The target is a DUF6894 domain-containing protein from Rhizobiaceae.

Target sequence: MPHFYFNLVDHEGFSGGEEAYAFPDVATALVEAEIVLAEMALDGLPQGPLGRLEVEVLDEARVCVGKVSLELRRQIFP

Starting antibody Fv, numbered sequentially along each chain: VH: EVQLVESGGGVVQPGGSLRLSCVASGFNFSIARMNWVRQAPGKGLEWVAFVGLREYRKYYAESVRGRFTISRDDSKNTVFLQMDSLRPEDTAIYYCAKESEYIVKGILRHVLEHWGQGTLVTVSS VL: QSALTQPASVSGSPGQSITISCTGTSSNNIGDYDVSWYRQHPGEAPKAIIFDDSKRLSGISNRFSGSKFGNTASLTISGLQAEDEADYYCAANVGGRRWLFGGGTKVTVL

Backbone model:
């Protein structure tokens, strides 16, 4: 079963990437990465137009094979 | 009723290892964020480690980084602390603590609301 | 050395009010983080009394109040009683990642 690393980016900066987790494929790893993204959003929504929360999924060779991100956009209509 | 029961403490020589366990009940463990907090004899509280959901987020105090590993097994409602390369300054009561989250003005606010009674770790030669 | 600064001790007579301060450092400015307070009687586990700077946990007497201005949080105990004699700790949650604790304050009721 292939292994993947999660690199995390939130308003405090980078973290994670030290442990690998086994998933059958990249698609499954991305679904789990979305759970991490949701937890990070509960600690604080991304701020500003350039702010985002991000999880990078890396394979065993540390090559990025997928990414999920969350941005908050607000619009006020006249 | 929320309950947290620590176990696995004991006496160990410097350089040794111990594994602490904290068995939880009375809440949905799979959505809880868990911490270890220690207290050396006659001293204050010191945060040790945090584990988030599905254990993908783990953070450690600098004093234990690289020596301690926090983990969780949601099927057993249990959080663990693997302590390697133990030092005399690691001597303490180790508490398992559950975070509670409250939404205030759309933002999560955190408190260590539930604590176990602790397990004593003594590191001496 | 604790991450947050508290006085080592504070004392008062029954019926008086006392205040315990909790100050961050330049690198750990608690103005941006929610502060919680914990009471610990001898031989017992800590008990949470205040969260989000000023909000009492369920079952906590309204004699306990909290506030925060700038880099300093405060816990006030009014109507001081013998059972208030304990150690008190402030803590801040940093970015949902980690906790900073104060060094603790021993409250003595004279």
């Amino acid at each position: 079963m292939p292994h993947f690393y999660f690199n995390l980016v939130d308003h405090e900066g980078f973290s994670g990437g030290e442990e690998a987790y086994a998933f059958p494929d990249v698609a499954t790893a991305l679904v789990e990465a979305e759970i991490v993204l949701a937890e990070m959003a509960l600690d604080g929504l991304p701020q500003g137009p350039l702010g985002r929360l991000e999880v990078e999924v890396l394979d065993e060779a540390r090559v990025c094979v997928g990414k999920v991100s969350l941005e908050l956009r607000r619009q006020i209509f006249p | 009723e929320v309950q947290l029961v620590e176990s696995g403490g004991g006496v160990v020589q410097p350089g040794g290892s111990l594994r602490l366990s904290c068995v939880a009940s009375g809440f949905n463990f799979s959505i809880a964020r868990m911490n270890w907090v220690r207290q050396a004899p006659g001293k204050g509280l010191e945060w040790v480690a945090f584990v988030g959901l599905r254990e993908y987020r783990k953070y450690y105090a600098e004093s234990v980084r690289g020596r301690f590993t926090i983990s969780r097994d949601d099927s057993k409602n249990t959080v663990f602390l693997q302590m390697d390369s133990l030092r005399p300054e690691d001597t303490a009561i180790y508490y398992c603590a559950k975070e509670s989250e409250y939404i205030v003005k759309g933002i999560l606010r955190h408190v260590l609301e539930h604590w176990g009674q602790g397990t004593l770790v003594t590191v001496s030669s | 050395q604790s991450a947050l600064t508290q006085p080592a001790s504070v004392s008062g007579s029954p019926g008086q009010s006392i205040t315990i301060s909790c100050t961050g450092t330049s690198s750990n400015n608690i103005g941006d983080y929610d502060v919680s307070w914990y009471r610990q009687h001898p031989g017992e586990a800590p008990k949470a009394i205040i969260f989000d700077d000023s909000k009492r946990l369920s079952g906590i007497s309204n004699r306990f109040s909290g506030s925060k201005f700038g880099n300093t949080a405060s816990l006030t105990i009014s109507g001081l009683q013998a059972e208030d004699e304990a150690d008190y700790y402030c803590a801040a949650n940093v970015g949902g990642r980690r906790w900073l604790f104060g060094g603790g304050t021993k409250v003595t009721v004279l």

All structures and binding outcomes here were computed, and none was tested experimentally.

## Trial 1: light-chain 97

Changing light-chain arginine 97 to proline, in CDR-L3, made the binder less ready to bind in the prediction. Arginine had formed a salt bridge with target Asp10, rested against Glu12 and hydrogen-bonded to the Gly13 backbone. Proline, which has no charge or hydrogen-bond donor, only grazed target Asp43. New contacts between heavy-chain His110 and target Leu42 did not compensate, and the starting design remained the template.

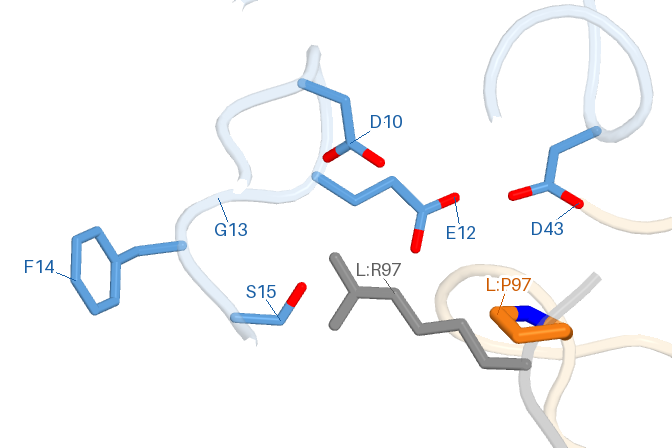
Light-chain arginine 97 to proline near target Asp10, Glu12 and Gly13, with the old side chain gray, the new one orange and target residues blue. In every panel, a dashed line is a polar contact in that particular model; some don't hold up in repeat predictions, and the text doesn't count them.

## Trial 2: heavy-chain 57

For the heavy-chain arginine 57 to aspartate variant, predicted binding was far worse, and the complex could not be modelled reliably. This CDR-H2 arginine had lain across helical target residues Val36, Glu39 and Met40, forming salt bridges with Glu39 and Asp43. A short, negative side chain probably met repulsion there.

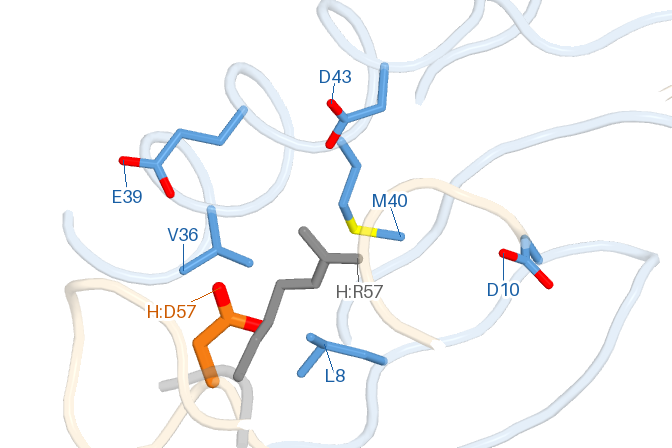
Heavy-chain arginine 57 to aspartate, with target Val36, Glu39, Met40 and Asp43.

## Trial 3: heavy-chain 59

Substituting heavy-chain tyrosine 59 to phenylalanine weakened computed binding. The CDR-H2 ring still touched target Ser15, but the hydrogen bond to it vanished. Since the two side chains differ only by a hydroxyl, that bond likely mattered.

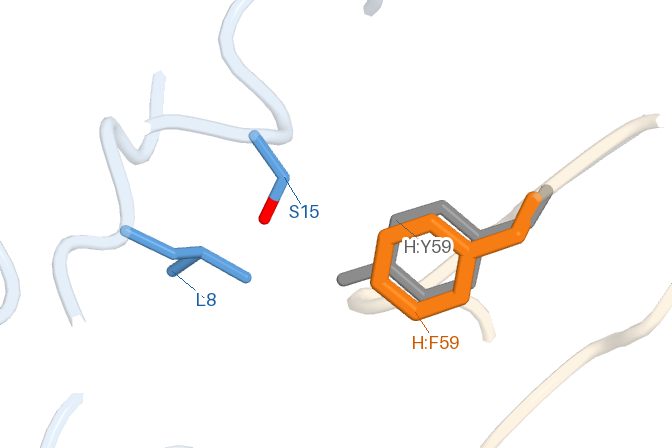
Heavy-chain tyrosine 59 to phenylalanine, with target Leu8 and Ser15.

## Trial 4: heavy-chain 53 and 54, light-chain 96

With the template as the baseline, heavy-chain leucine 53 to arginine, heavy-chain arginine 54 to histidine and light-chain glycine 96 to arginine together lowered predicted affinity. Heavy-chain Arg53 added salt bridges to target Glu39 and Asp43, and light-chain Arg96 reached the Asp43 backbone. However, heavy-chain His54 offered target Glu32 a hydrogen bond in place of a salt bridge, and heavy-chain Arg33 lost its bridge to Glu39. The new arginines may have competed for acids that already had partners, though no substitution could be singled out.

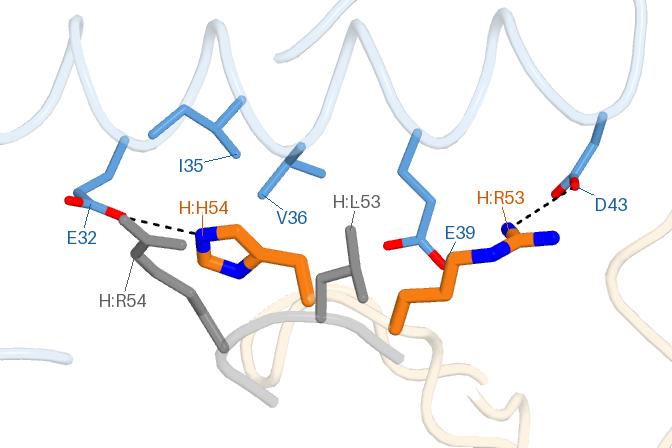
Heavy-chain arginine 54 to histidine and leucine 53 to arginine, with target Glu32, Glu39 and Asp43.

## Trial 5: heavy-chain 53, 56 and 59

With heavy-chain leucine 53 to glutamine, tyrosine 56 to arginine and tyrosine 59 to phenylalanine, predicted binding weakened sharply, leaving no dependable model of the complex. Heavy-chain Leu53 had contacted target Glu39, while Tyr56 had nestled among target Phe6, Tyr21, Phe23, Glu32 and Val36. A charge in that largely hydrophobic patch was plausibly costly, but the set also included the unfavorable phenylalanine from trial 3.

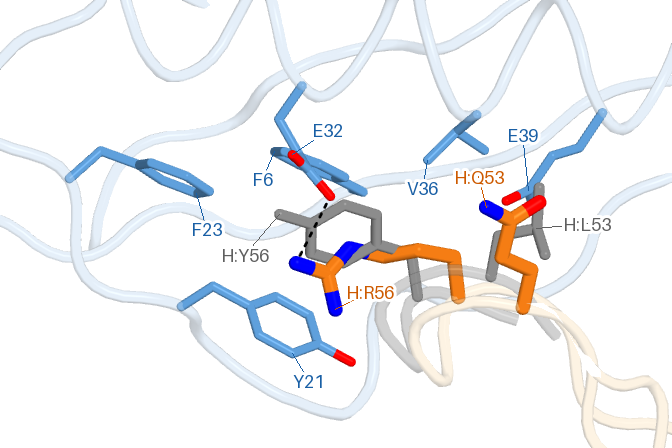
Heavy-chain tyrosine 56 to arginine and leucine 53 to glutamine, with target Phe6, Tyr21, Phe23, Val36 and Glu39.

## Trial 6: light-chain 96

Grafting light-chain glycine 96 to serine onto the template loosened its modelled grip. Serine made fuller contact with target Asp43, which glycine had only brushed, so the contacts did not explain the result. CDR-L3 may have needed glycine's backbone freedom.

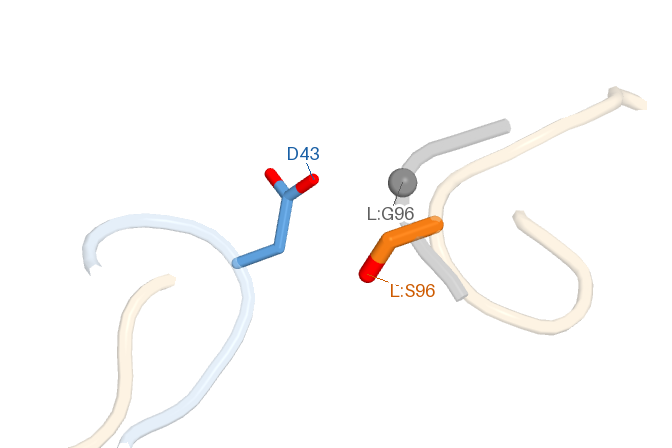
Light-chain glycine 96 to serine, with target Asp43.

## Trial 7: heavy-chain 59

Carrying heavy-chain tyrosine 59 to isoleucine, the binder was expected to bind less readily. The shorter, branched side chain lost both the hydrogen bond and the packing against target Ser15. Light-chain Arg97 gained a salt bridge with target Glu12 but gave up its bond to the Gly13 backbone.

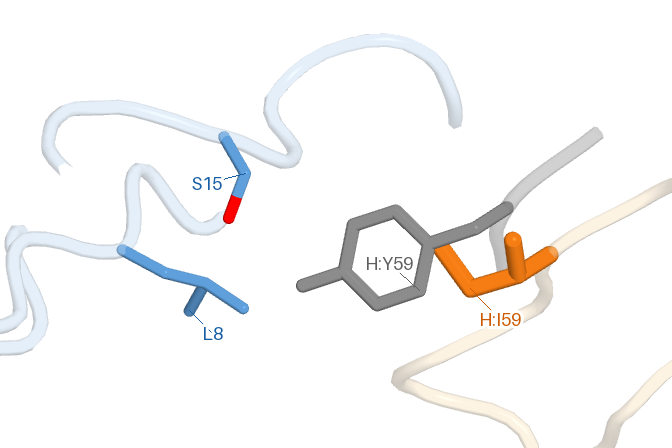
Heavy-chain tyrosine 59 to isoleucine, with target Leu8 and Ser15.

## Trial 8: heavy-chain 52

The heavy-chain glycine 52 to phenylalanine variant was predicted to bind worse, and its position on the target was uncertain. Glycine had sat just within reach of target Glu39. A bulky ring here may have crowded the neighboring CDR-H2 residues that held the helix.

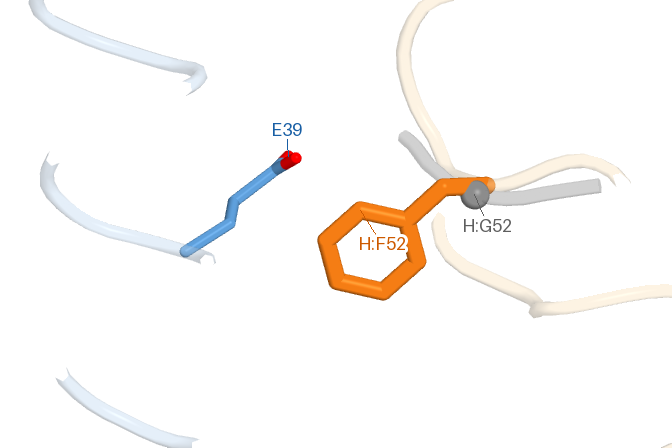
Heavy-chain glycine 52 to phenylalanine, with target Glu39.

## Trial 9: heavy-chain 54, 57 and 108

Together, heavy-chain arginine 54 to leucine, arginine 57 to lysine and leucine 108 to tryptophan greatly weakened computed binding, and no trustworthy complex emerged. Leucine could not reproduce the salt bridge to target Glu32. Lysine kept a positive charge but lacked arginine's broad guanidinium group for spanning target Glu39 and Asp43. Tryptophan added bulk where CDR-H3 had met target Leu42. Any of these could have contributed.

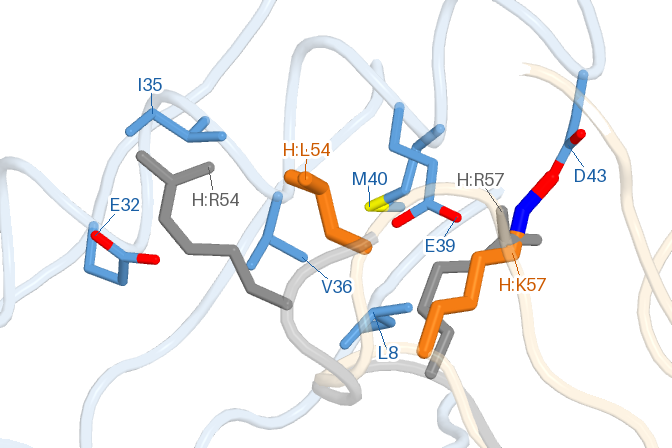
Heavy-chain arginine 57 to lysine and arginine 54 to leucine, with target Glu32, Ile35, Glu39 and Asp43.

## Trial 10: heavy-chain 108, light-chain 33 and 95

Relative to the template, heavy-chain leucine 108 to glycine, light-chain tyrosine 33 to phenylalanine and light-chain glycine 95 to leucine lowered predicted affinity. Heavy-chain Gly108 traded packing against target Leu42 for a backbone hydrogen bond. Light-chain Phe33 had no stable contact, while Leu95 settled against target His11 and Glu12. Light-chain Arg98 gained a salt bridge to Glu12, but heavy-chain Glu55 and Glu101 came close to target Glu19 and Asp43, respectively. Repulsion and lost hydrophobic contact may have outweighed the gains.

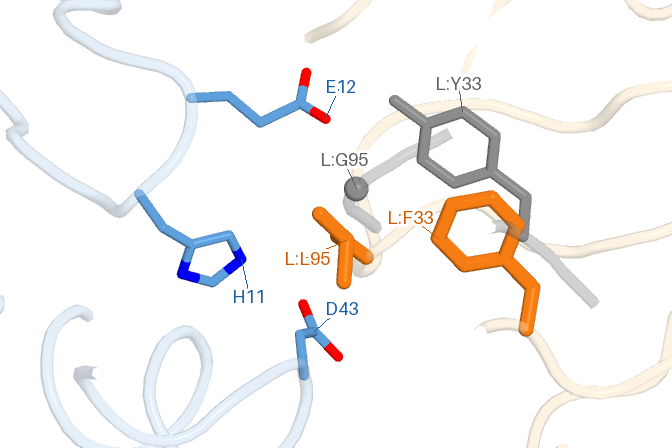
Light-chain glycine 95 to leucine and tyrosine 33 to phenylalanine, with target His11, Glu12 and Asp43.

## Trial 11: heavy-chain 59

With heavy-chain tyrosine 59 to leucine, predicted binding weakened, and the binder could not be placed with confidence. Like phenylalanine and isoleucine, leucine had no hydroxyl to offer target Ser15, which suggested that hydrophobicity alone was insufficient here.

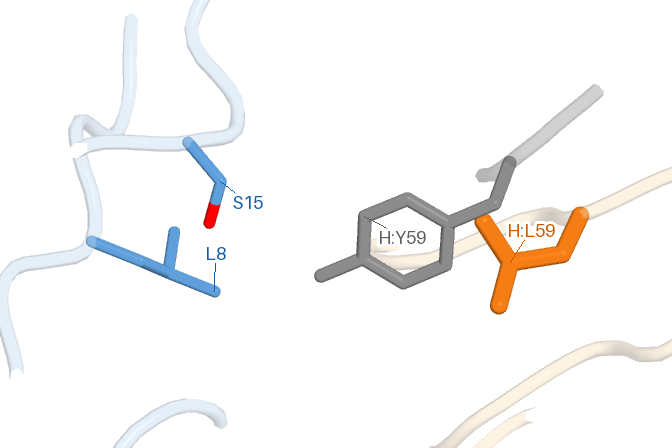
Heavy-chain tyrosine 59 to leucine, with target Leu8 and Ser15.

## Trial 12: heavy-chain 53 and 110, light-chain 33

Grafting heavy-chain leucine 53 to asparagine, heavy-chain histidine 110 to lysine and light-chain tyrosine 33 to glycine onto the template improved its modelled grip. Heavy-chain Lys110, in CDR-H3, formed a salt bridge with target Asp43, which histidine had hardly reached. Heavy-chain Asn53 preserved the packing and backbone hydrogen bond with target Glu39, and light-chain Gly33 gave up only a marginal contact with Glu12. Heavy-chain Arg54 gained packing against target Glu32 and Val36, although heavy-chain Glu55 lost its backbone hydrogen bond to target Tyr21.

The new salt bridge was a plausible cause, but no substitution was tested alone. All three were carried forward as the new template.

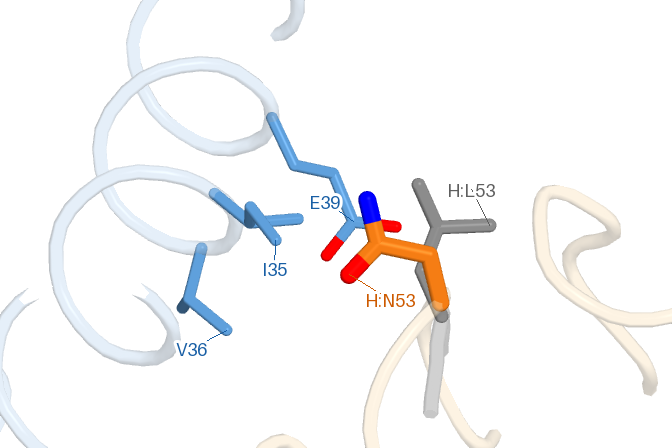
Heavy-chain leucine 53 to asparagine, with target Ile35, Val36 and Glu39.

## Trial 13: heavy-chain 110, light-chain 95 and 96

Given heavy-chain lysine 110 to phenylalanine, light-chain glycine 95 to serine and light-chain glycine 96 to threonine, the binder was expected to bind far less readily. Heavy-chain Phe110 lost the salt bridge to target Asp43, and Tyr59 lost its hydrogen bond to target Ser15. Light-chain Ser95 gained a hydrogen bond to target Glu12, while Thr96 only skimmed Asp10 and Glu12. The result fitted a role for the lysine, though replacing both glycines could also have hurt.

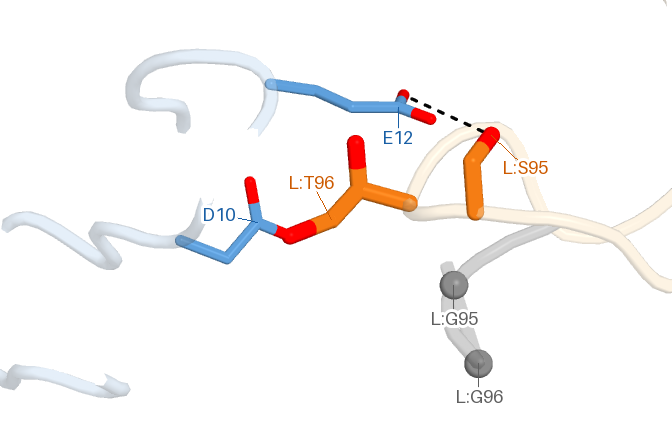
Light-chain glycine 96 to threonine and glycine 95 to serine, with target Asp10 and Glu12 and the template overlaid on the variant's pose.

## Trial 14: light-chain 96

For the light-chain glycine 96 to arginine variant, computed binding was worse. Arginine leaned on target Glu12 and hydrogen-bonded to the backbones of Glu12 and Gly13, while heavy-chain Tyr59 lost its packing against target Ser15. As with serine, added contact brought no benefit, again suggesting that the loop preferred glycine.

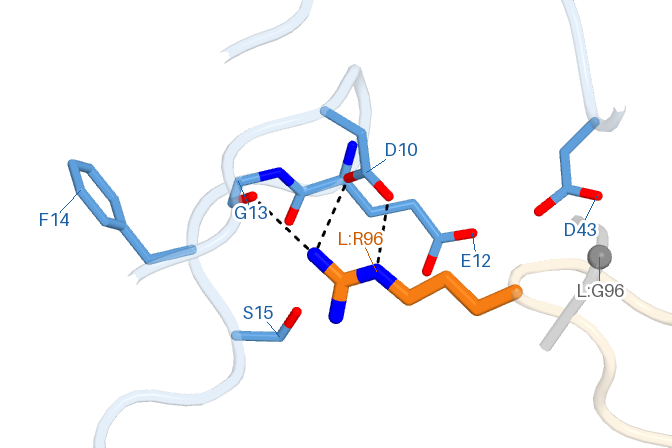
Light-chain glycine 96 to arginine, with target Glu12, Gly13, Ser15 and Asp43.

## Trial 15: heavy-chain 56

Substituting heavy-chain tyrosine 56 to methionine strengthened predicted binding. In the template, tyrosine had contacted target Phe6, Tyr21, Glu32 and Val36 and hydrogen-bonded to the Glu32 backbone. Methionine let go of Glu32, kept the other partners and reached Phe23. Its flexible, nonpolar chain probably fitted this patch better than a rigid ring with a polar tip. The variant became the template.

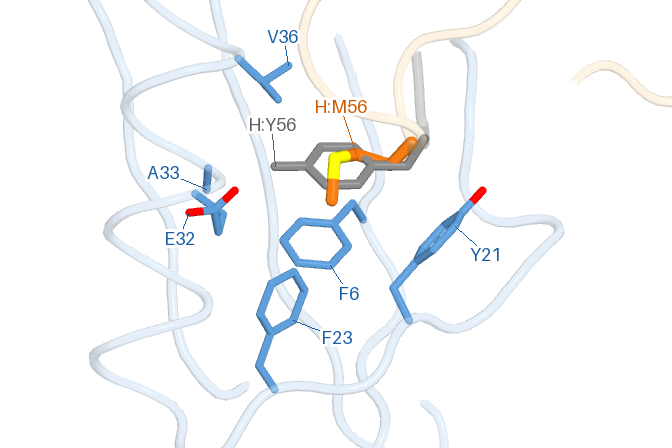
Heavy-chain tyrosine 56 to methionine, with target Phe6, Tyr21, Phe23, Glu32 and Val36.

## Trial 16: heavy-chain 33 and 59, light-chain 97

Against that template, heavy-chain arginine 33 to aspartate, heavy-chain tyrosine 59 to phenylalanine and light-chain arginine 97 to tryptophan greatly lowered predicted affinity, with no reliable bound structure. The CDR-H1 arginine had formed salt bridges with target Glu39 and Asp43, which aspartate would likely repel. The other substitutions removed the groups that had bonded to target Ser15 and Asp10, so the loss could not be assigned to one position.

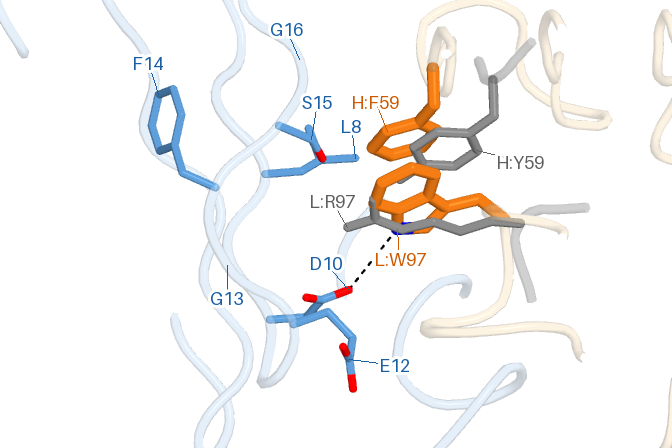
Light-chain arginine 97 to tryptophan and heavy-chain tyrosine 59 to phenylalanine, with target Asp10, Glu12, Gly13 and Ser15.

## The final design

The best design, from trial 15, carried heavy-chain Asn53, Met56 and Lys110 and light-chain Gly33. It was predicted to bind far better than the starting design, with a confidently modelled interface.

Final sequence: VH: EVQLVESGGGVVQPGGSLRLSCVASGFNFSIARMNWVRQAPGKGLEWVAFVGNREMRKYYAESVRGRFTISRDDSKNTVFLQMDSLRPEDTAIYYCAKESEYIVKGILRKVLEHWGQGTLVTVSS VL: QSALTQPASVSGSPGQSITISCTGTSSNNIGDGDVSWYRQHPGEAPKAIIFDDSKRLSGISNRFSGSKFGNTASLTISGLQAEDEADYYCAANVGGRRWLFGGGTKVTVL

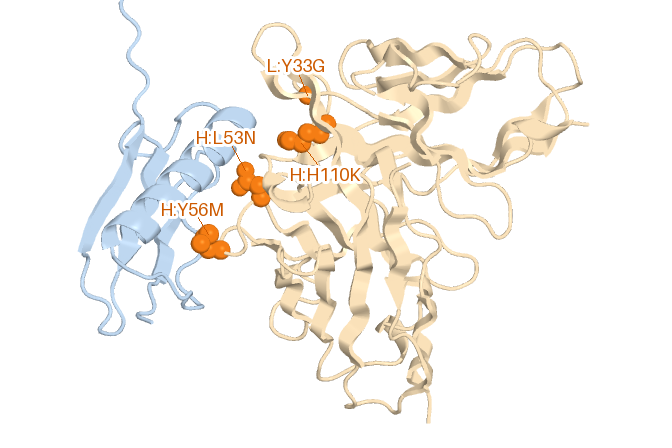
The final complex, with the target pale blue, the binder pale orange and side chains that differ from the start as orange spheres.

## What the target wants from a binder

The predictions favored positive side chains facing the target's acids. On the helix, heavy-chain Arg33 and Arg57 paired with target Glu39 and Asp43, Arg54 with Glu32, and Lys110 with Asp43. In the target's loops, Asp10 paired with light-chain Arg97, Glu19 with heavy-chain Lys58, and Glu18 with heavy-chain framework Arg65, although those last two positions were never varied.

They also favored flexible, nonpolar methionine at heavy-chain 56 against target Phe6, Tyr21, Phe23 and Val36, and tyrosine at heavy-chain 59 to hydrogen-bond with target Ser15. Heavy-chain Leu108 supplied hydrophobic contact with target Leu42.

The changes to avoid, by these predictions, were negative charge facing the acidic helix, loss of the established arginines or the heavy-chain Tyr59 hydroxyl, and larger residues in place of heavy-chain Gly52 or light-chain Gly96. Extra arginines and extra contacts did not by themselves improve predicted binding.